Sequence variants of a minibinder against a Methylophaga host attachment protein

The target is a host attachment protein from Methylophaga.

Target sequence: MKKKWIVVAESSRARIFSVESRTSPLKEIDDMVNTASRAHNQDLVSDEPGRGFDSYGAGGRHAMESRTEPKKHEMQMFAHDLSERLESARRTGDVNDLVLISPPSFLGALKQQMGEVTQKYISQTINKNFINKSEQEIRQYLFH

Starting binder sequence: DEETRRRLETILRAVSHIKAETWYAFYGVSRTGGDPEVEREARELAENQTAAIQFLLRALDRLN

In silico complex, binder last:
């Protein structure tokens, strides 16, 4: 049985829809938010075991990349989170057909995080940012 | 109403982290062949958390 998901994603948010039929509304099954990109208050989310006050400095090998490209790091971490969500769904049999709708930069990051088996389930990619579109607008674009 | 925005952002972050943990817990049960009733309830919990995130995002949009 075909279990098709439409993933609409960009660097700060991802929306996941299951396709019930080509003529019925898409069912939105997940909405993921890149909270690091929305909040820069690190006092609120410091939850790293074994780290003291100098952890921010001691992470020098990666902190240097983080300080020079903080938006890219947050995007890559979010792409990883989304890839894990999709790979878990593939492994449990919840999905076997993926349509990805995402701007090129995030789509590239997402595909780099996905394993080869899961990438083979991608039947279509669309290089657009549809994060604010209604399910009806998304459905009309895909099935017309 | 900057204070309200900051509080909603904090709540959004907290719910998002809790939802991720819910999915990790659910995935472990599903993968190991756990109790189907627990699996169904965990999926429902995660779906409710998704709806909460959507409410929070809408509330933040209305403050703009």
């Amino acid at each position: 049985m075909k279990k098709k998901w439409i993933v609409v994603a960009e660097s700060s948010r991802a929306r996941i829809f299951s396709v019930e039929s080509r003529t019925s509304p898409l069912k939105e099954i997940d909405d993921m938010v890149n909270t690091a990109s929305r909040a820069h208050n690190q006092d609120l989310v410091s939850d790293e075991p074994g780290r003291g006050f100098d952890s921010y400095g001691a992470g020098g090998r990666h902190a240097m990349e983080s300080r020079t490209e903080p938006k890219k790091h947050e995007m890559q971490m979010f792409a990883h989170d989304l890839s894990e969500r999709l790979e878990s769904a593939r492994r449990t049999g919840d999905v076997n057909d993926l349509v990805l709708i995402s701007p090129p930069s995030f789509l590239g990051a997402l595909k780099q995080q996905m394993g080869e088996v899961t990438q083979k389930y991608i039947s279509q990619t669309i290089n657009k940012n549809f994060i604010n579109k209604s399910e009806q607008e998304i459905r009309q674009y895909l099935f017309h | 109403d900057e204070e309200t925005r900051r509080r909603l952002e904090t709540i959004l972050r907290a719910v998002s982290h809790i939802k991720a943990e819910t999915w990790y817990a659910f995935y472990g049960v599903s993968r190991t062949g756990g109790d189907p009733e627990v699996e169904r309830e965990a999926r429902e919990l995660a779906e409710n958390q998704t709806a909460a995130i959507q409410f929070l995002l809408r509330a933040l949009d209305r403050l703009n």

All structures and outcomes are computed rather than measured, and each change in binding reflects how a structure prediction model rates the variant's interface.

Y24R, in the binder's first helix, comes out ahead of the starting design in the prediction. Binder Tyr24 has no stable partner, whereas the arginine forms salt bridges with target Asp81 and Glu84. Placing a positive charge beside this acidic pair probably accounts for the gain. Binder Arg31 also ceases to sit near the like-charged target Arg91. The variant becomes the parent, the best design so far, on which further mutations are made.

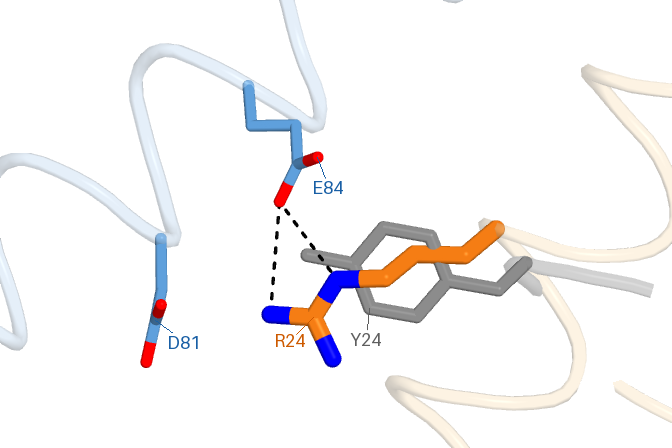
Y24R is shown with target Asp81 and Glu84, with the old side chain in gray, the new one in orange and target residues in blue. The close-ups each come from a single predicted structure, whose polar contacts are dashed; the description keeps to bonds found in a majority of the models.

R13I/Y27V comes out far ahead in the prediction and replaces the parent. Binder Arg13 rests only against target Thr35, while Ile13 covers Thr35, Arg38 and Ala39. A branched hydrophobic residue plausibly suits this helical patch better than a positive charge near Arg38. Binder Val27 gives up the tyrosine's broad packing and its hydrogen bond to target Arg85, and only grazes Ser88 and Thr92. The contacts point toward Ile13, but the two effects are not separated.

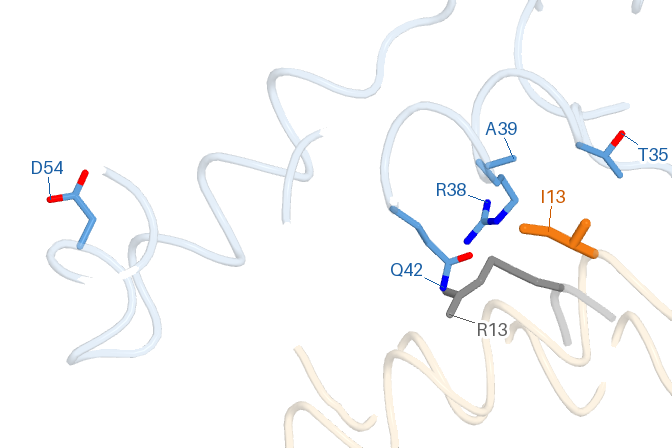
R13I is shown with target Thr35, Arg38, Ala39 and Gln42.

With I13T, the design falls behind in the prediction and the parent is kept. Threonine at binder position 13 still meets target Thr35 but no longer reaches Arg38 or Ala39, and binder Arg6 and Glu9 lose their contacts with target Gln42. Both side chains are beta-branched, so the extra nonpolar bulk of isoleucine seems to matter.

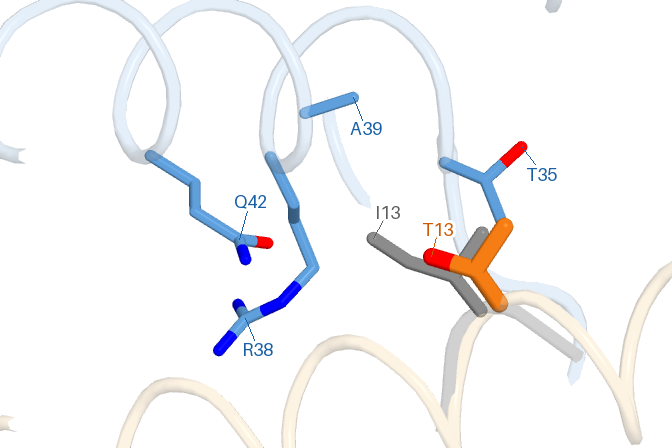
I13T is shown with target Thr35, Arg38, Ala39 and Gln42.

R5S/L12F/N64Y comes out far behind in the prediction and is dropped. In the parent, binder Leu12 lies against target Val33 and Arg38, while binder Arg5 and Asn64 make no lasting contact. The variant cannot be placed reliably on the target, so its contacts are unknown. Crowding by Phe12 is a reasonable suspicion, since only that mutation alters an interface residue.

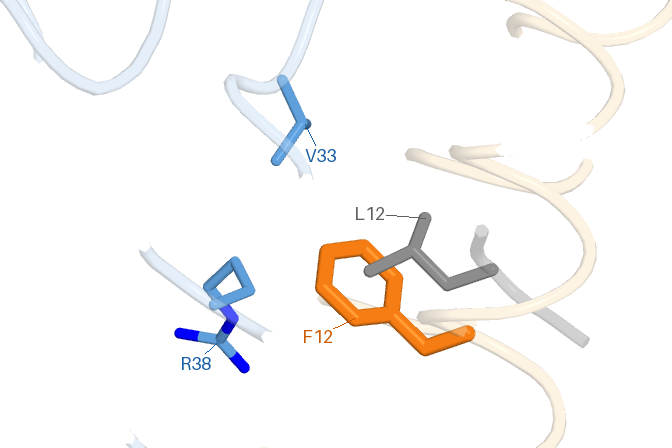
L12F is shown with target Val33 and Arg38.

The prediction puts E9N/L12E/T50L far behind the parent, with no dependable binding geometry. The mutations remove the charge by which binder Glu9 pairs with target Arg38, put an acid where binder Leu12 meets target Val33, and delete the hydroxyl through which binder Thr50 bonds to target Asp30. Any of these could contribute.

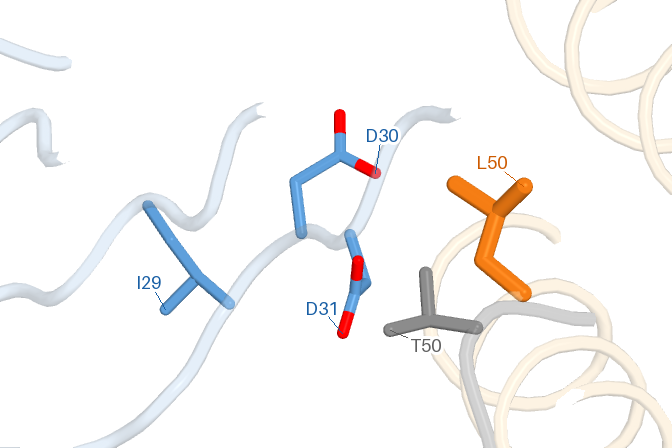
T50L is shown with target Ile29, Asp30 and Asp31, with the variant laid onto the parent's pose.

E2N/T10Q/L12E also ends far behind in the prediction, and its placement is uncertain. In the parent, binder Glu2 has no steady partner and Thr10 only brushes target Gln42. Suspicion therefore falls on L12E, shared with the preceding variant, because burying a carboxylate against target Val33 should be costly. It is not tested alone, however.

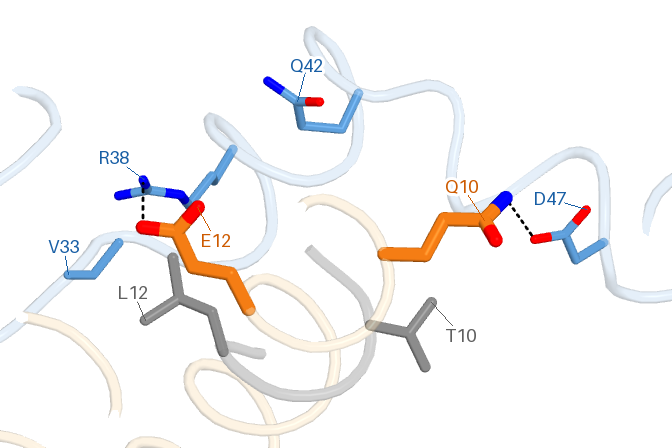
L12E and T10Q are shown with target Val33, Arg38, Gln42 and Asp47.

H17T/F26V/R31E comes out ahead in the prediction, and all three mutations are carried forward. Binder Arg31 lies against target Arg91 and Thr92 and hydrogen bonds to the Arg91 backbone. Glu31 instead forms a salt bridge with Arg91, and this complementary charge is the likeliest source of the gain. Binder Thr17 touches target Thr35 more lightly than the histidine does, and position 26 has no persistent contact in either form.

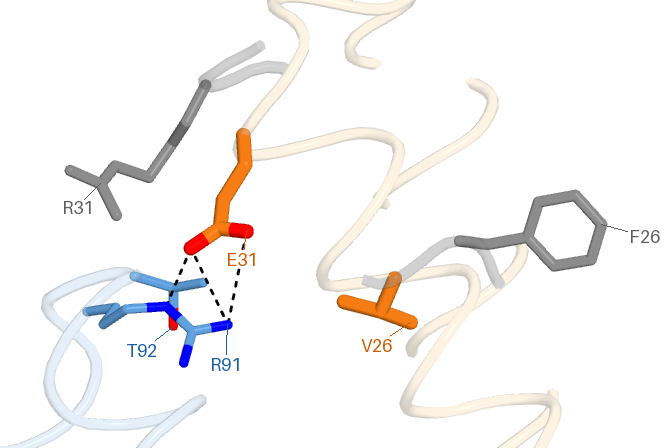
R31E and F26V are shown with target Arg91 and Thr92.

T50R/L57E, in the binder's second helix, falls far behind the new parent in the prediction. Both original residues face target strands, with Thr50 on target Asp30 and Asp31, and Leu57 on target Arg13 and Val33. The variant yields no trustworthy complex. Introducing charge may spoil the packing at either site, and this pair alone cannot distinguish them.

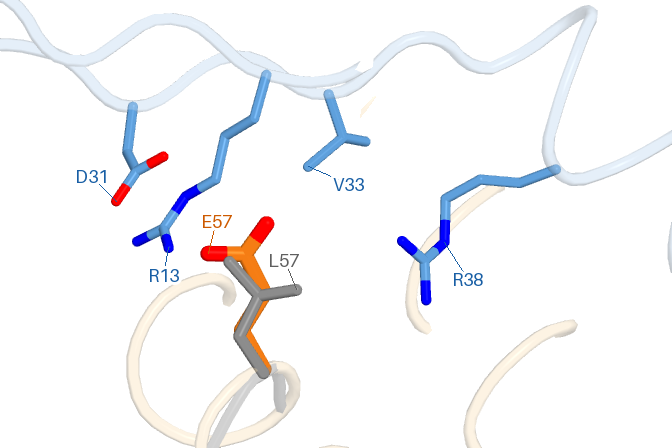
L57E is shown with target Arg13, Asp31, Val33 and Arg38, with the variant laid onto the parent's pose.

Q54F comes out behind in the prediction. Binder Gln54 hydrogen bonds to target Glu28 and Asp31, whereas phenylalanine cannot make those bonds and finds no stable contact. Binder Ile53 settles against target Asp31, apparently without compensating. This acidic strand surface seems to favor a polar hydrogen bond donor, and Gln54 stays.

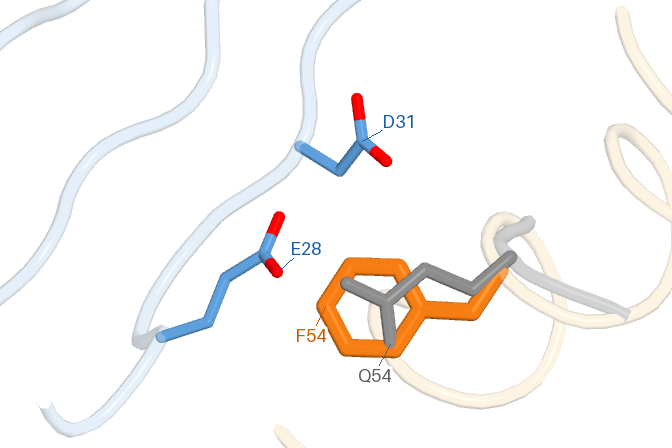
Q54F is shown with target Glu28 and Asp31.

I53S is about level with the parent in the prediction and is not adopted. Binder Ile53 only skims target Asp31, and serine makes no regular contact. Elsewhere, binder Lys19 gains a hydrogen bond to the target Asp31 backbone, while binder Val27 and Leu57 lose some packing. Position 53 appears peripheral to the interface.

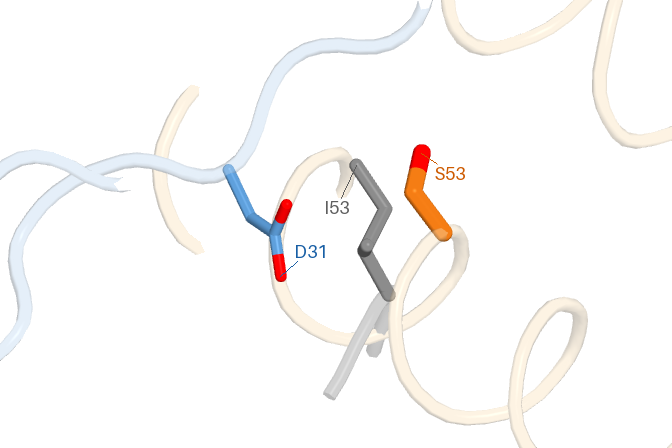
I53S is shown with target Asp31.

For R43P/L57F, the prediction places the variant behind the parent. Proline removes the salt bridge from binder Arg43 to target Asp94 and may also strain the second helix. Binder Phe57 keeps the leucine's partners, target Arg13 and Val33, but binder Leu12 loses its hold on Val33. Either the missing charge pair or repacking around the larger ring could be responsible.

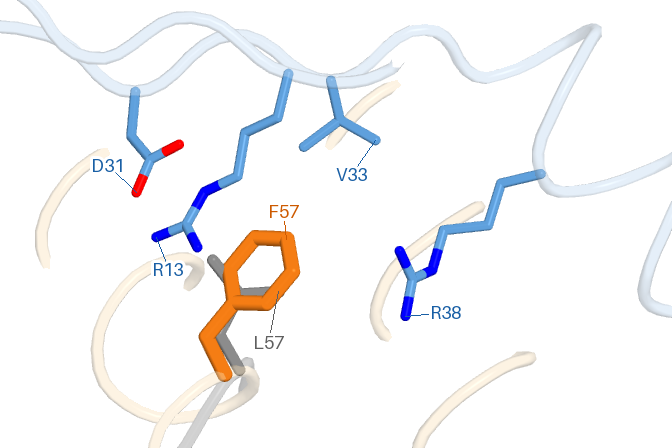
L57F is shown with target Arg13, Asp31, Val33 and Arg38.

L12F/E31R comes out far behind in the prediction. Binder Phe12 still lies on target Val33 and Arg38, but binder Arg6, Glu9 and Thr10 lose contact with target Gln42, as though the ring displaces the start of the helix. Binder position 31 exchanges its salt bridge to target Arg91 for one to Glu84. Both variants containing Phe12 fare poorly, although neither isolates it.

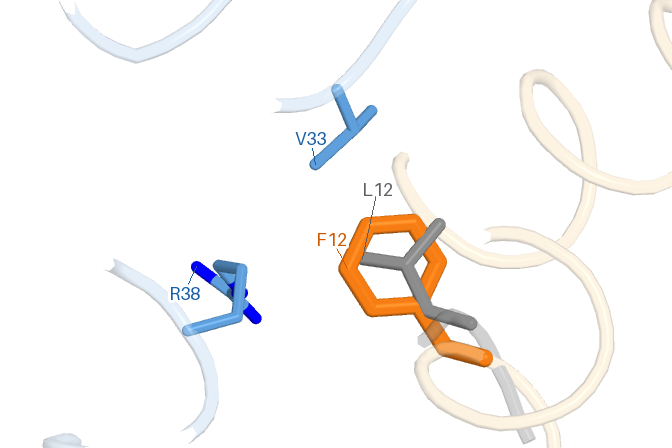
L12F is shown with target Val33 and Arg38.

E9K leaves the design behind the parent in the prediction. Binder Glu9 forms a salt bridge with target Arg38 and leans on Gln42, while lysine holds neither. The binder shifts on the target, and its Leu12 separates from target Arg38. The charge reversal probably turns an attraction into a repulsion and unsettles the neighboring contacts.

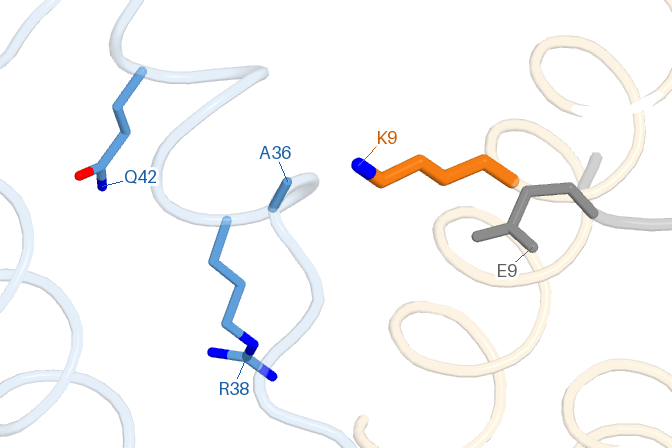
E9K is shown with target Ala36, Arg38 and Gln42.

T50R alone comes out roughly even in the prediction, so the parent stands. Arginine loses the threonine's hydrogen bond to target Asp30, but retains packing against Asp30 and Asp31 and adds a salt bridge to Glu28, which may balance the loss. This tolerance implicates L57E in the large setback of T50R/L57E, presumably because target Val33 needs a nonpolar partner.

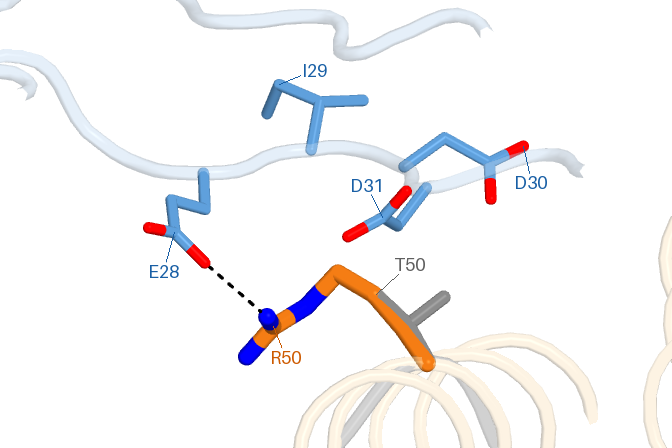
T50R is shown with target Glu28, Ile29, Asp30 and Asp31.

R43N finishes behind the parent in the prediction. The short, neutral asparagine cannot replace the salt bridge between binder Arg43 and Asp94, in a target loop. Target Asp30 also changes its hydrogen bond partner from binder Thr50 to Trp23. Together with R43P/L57F, this suggests that the charge pair with target Asp94 is worth preserving.

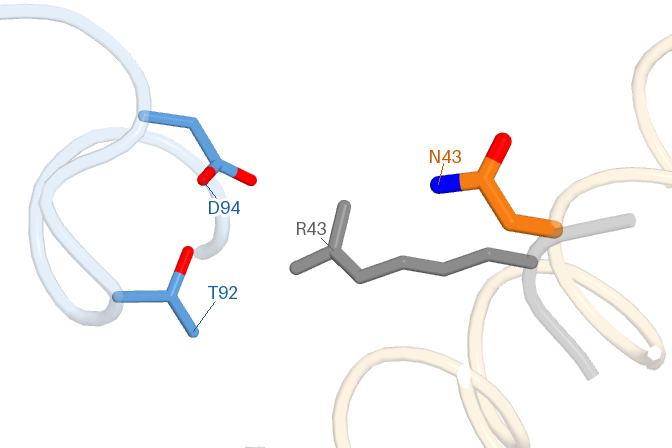
R43N is shown with target Thr92 and Asp94.

The prediction has E9D/W23H about level with the parent, and it is not carried forward. Binder Asp9 keeps the salt bridge to target Arg38 but not the contact with Gln42. Binder His23 rests on target Arg85, as tryptophan does, and adds hydrogen bonds to Asp30 and Arg85. Charge may matter more than length at position 9, though the two mutations could offset each other.

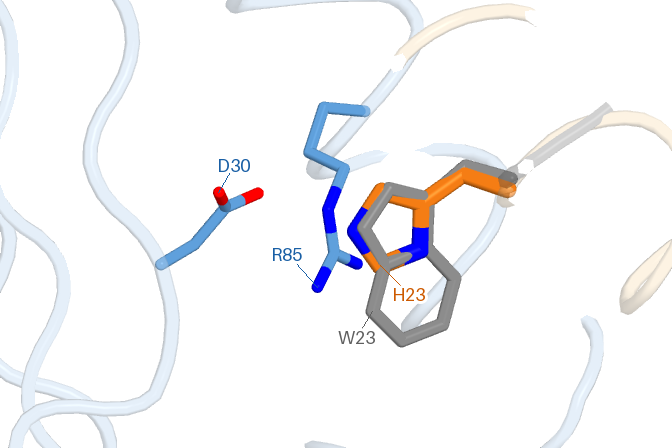
W23H is shown with target Asp30 and Arg85.

E31A/L57Y comes out far behind in the prediction. Alanine abolishes the salt bridge from binder Glu31 to target Arg91. Binder Tyr57 still contacts target Arg13 and Val33, but binder Leu12 parts from Val33, as it does in the Phe57 variant, and contacts with target Gln42 are lost. An aromatic ring at position 57 may crowd Leu12, although its effect cannot be separated from that of the lost charge.

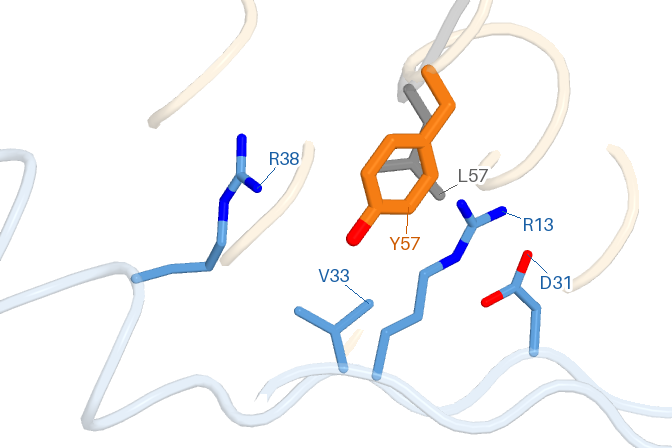
L57Y is shown with target Arg13, Asp31, Val33 and Arg38.

T17H/S30V comes out ahead in the prediction and is retained. Restoring binder His17 replaces a glancing contact with packing and a hydrogen bond to target Thr35. Binder Val30 sits against target Thr92, which serine scarcely reaches, and binder Lys19 gains a hydrogen bond to the target Asp31 backbone. Both larger side chains plausibly fill gaps, and either may supply the gain.

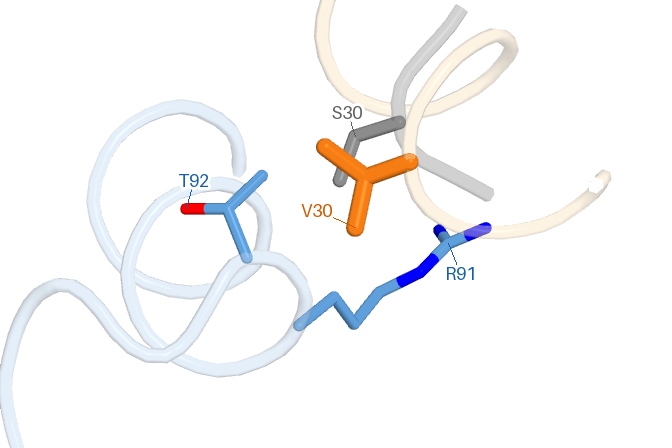
S30V is shown with target Arg91 and Thr92.

This last variant is the best of the series. It differs from the starting design by R13I/Y24R/F26V/Y27V/S30V/R31E, comes out far ahead of it in the prediction, and has a confidently modelled interface.

Final binder sequence: DEETRRRLETILIAVSHIKAETWRAVVGVVETGGDPEVEREARELAENQTAAIQFLLRALDRLN

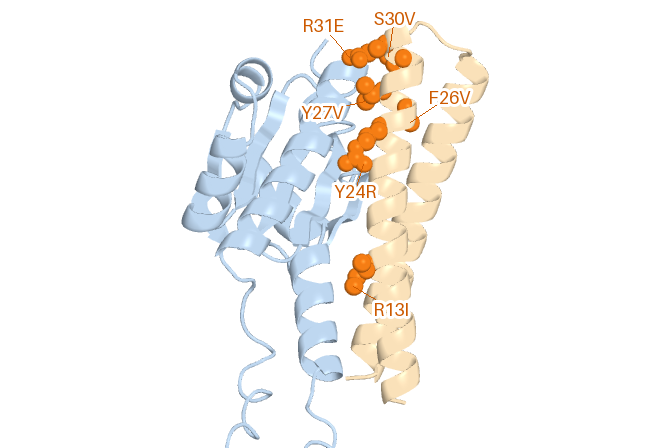
The final complex is shown with the target in pale blue, the binder in pale orange and the side chains that differ from the start as orange spheres.

Against this target, the predictions favor aliphatic side chains around target Val33 and the adjoining helix. Binder Leu12 and Leu57 share Val33, and binder Ile13 covers target Thr35, Arg38 and Ala39. They also favor complementary charges: acids at binder positions 9 and 31 for target Arg38 and Arg91, and arginines at binder positions 24 and 43 for target Glu84 and Asp94. Binder Gln54 supplies hydrogen bonds to target Glu28 and Asp31, while binder His17 and Val30 are favored together against target Thr35 and Thr92. Binder Lys19 pairs with target Asp30 but is never varied. There is some latitude at binder positions 23, 50 and 53.

The predictions disfavor a positive charge at binder position 9, a small polar residue at 13, loss of the arginine at 43 and phenylalanine at 54. Acidic or aromatic replacements for binder Leu12 and Leu57 also appear best avoided, although that evidence comes from variants with several mutations.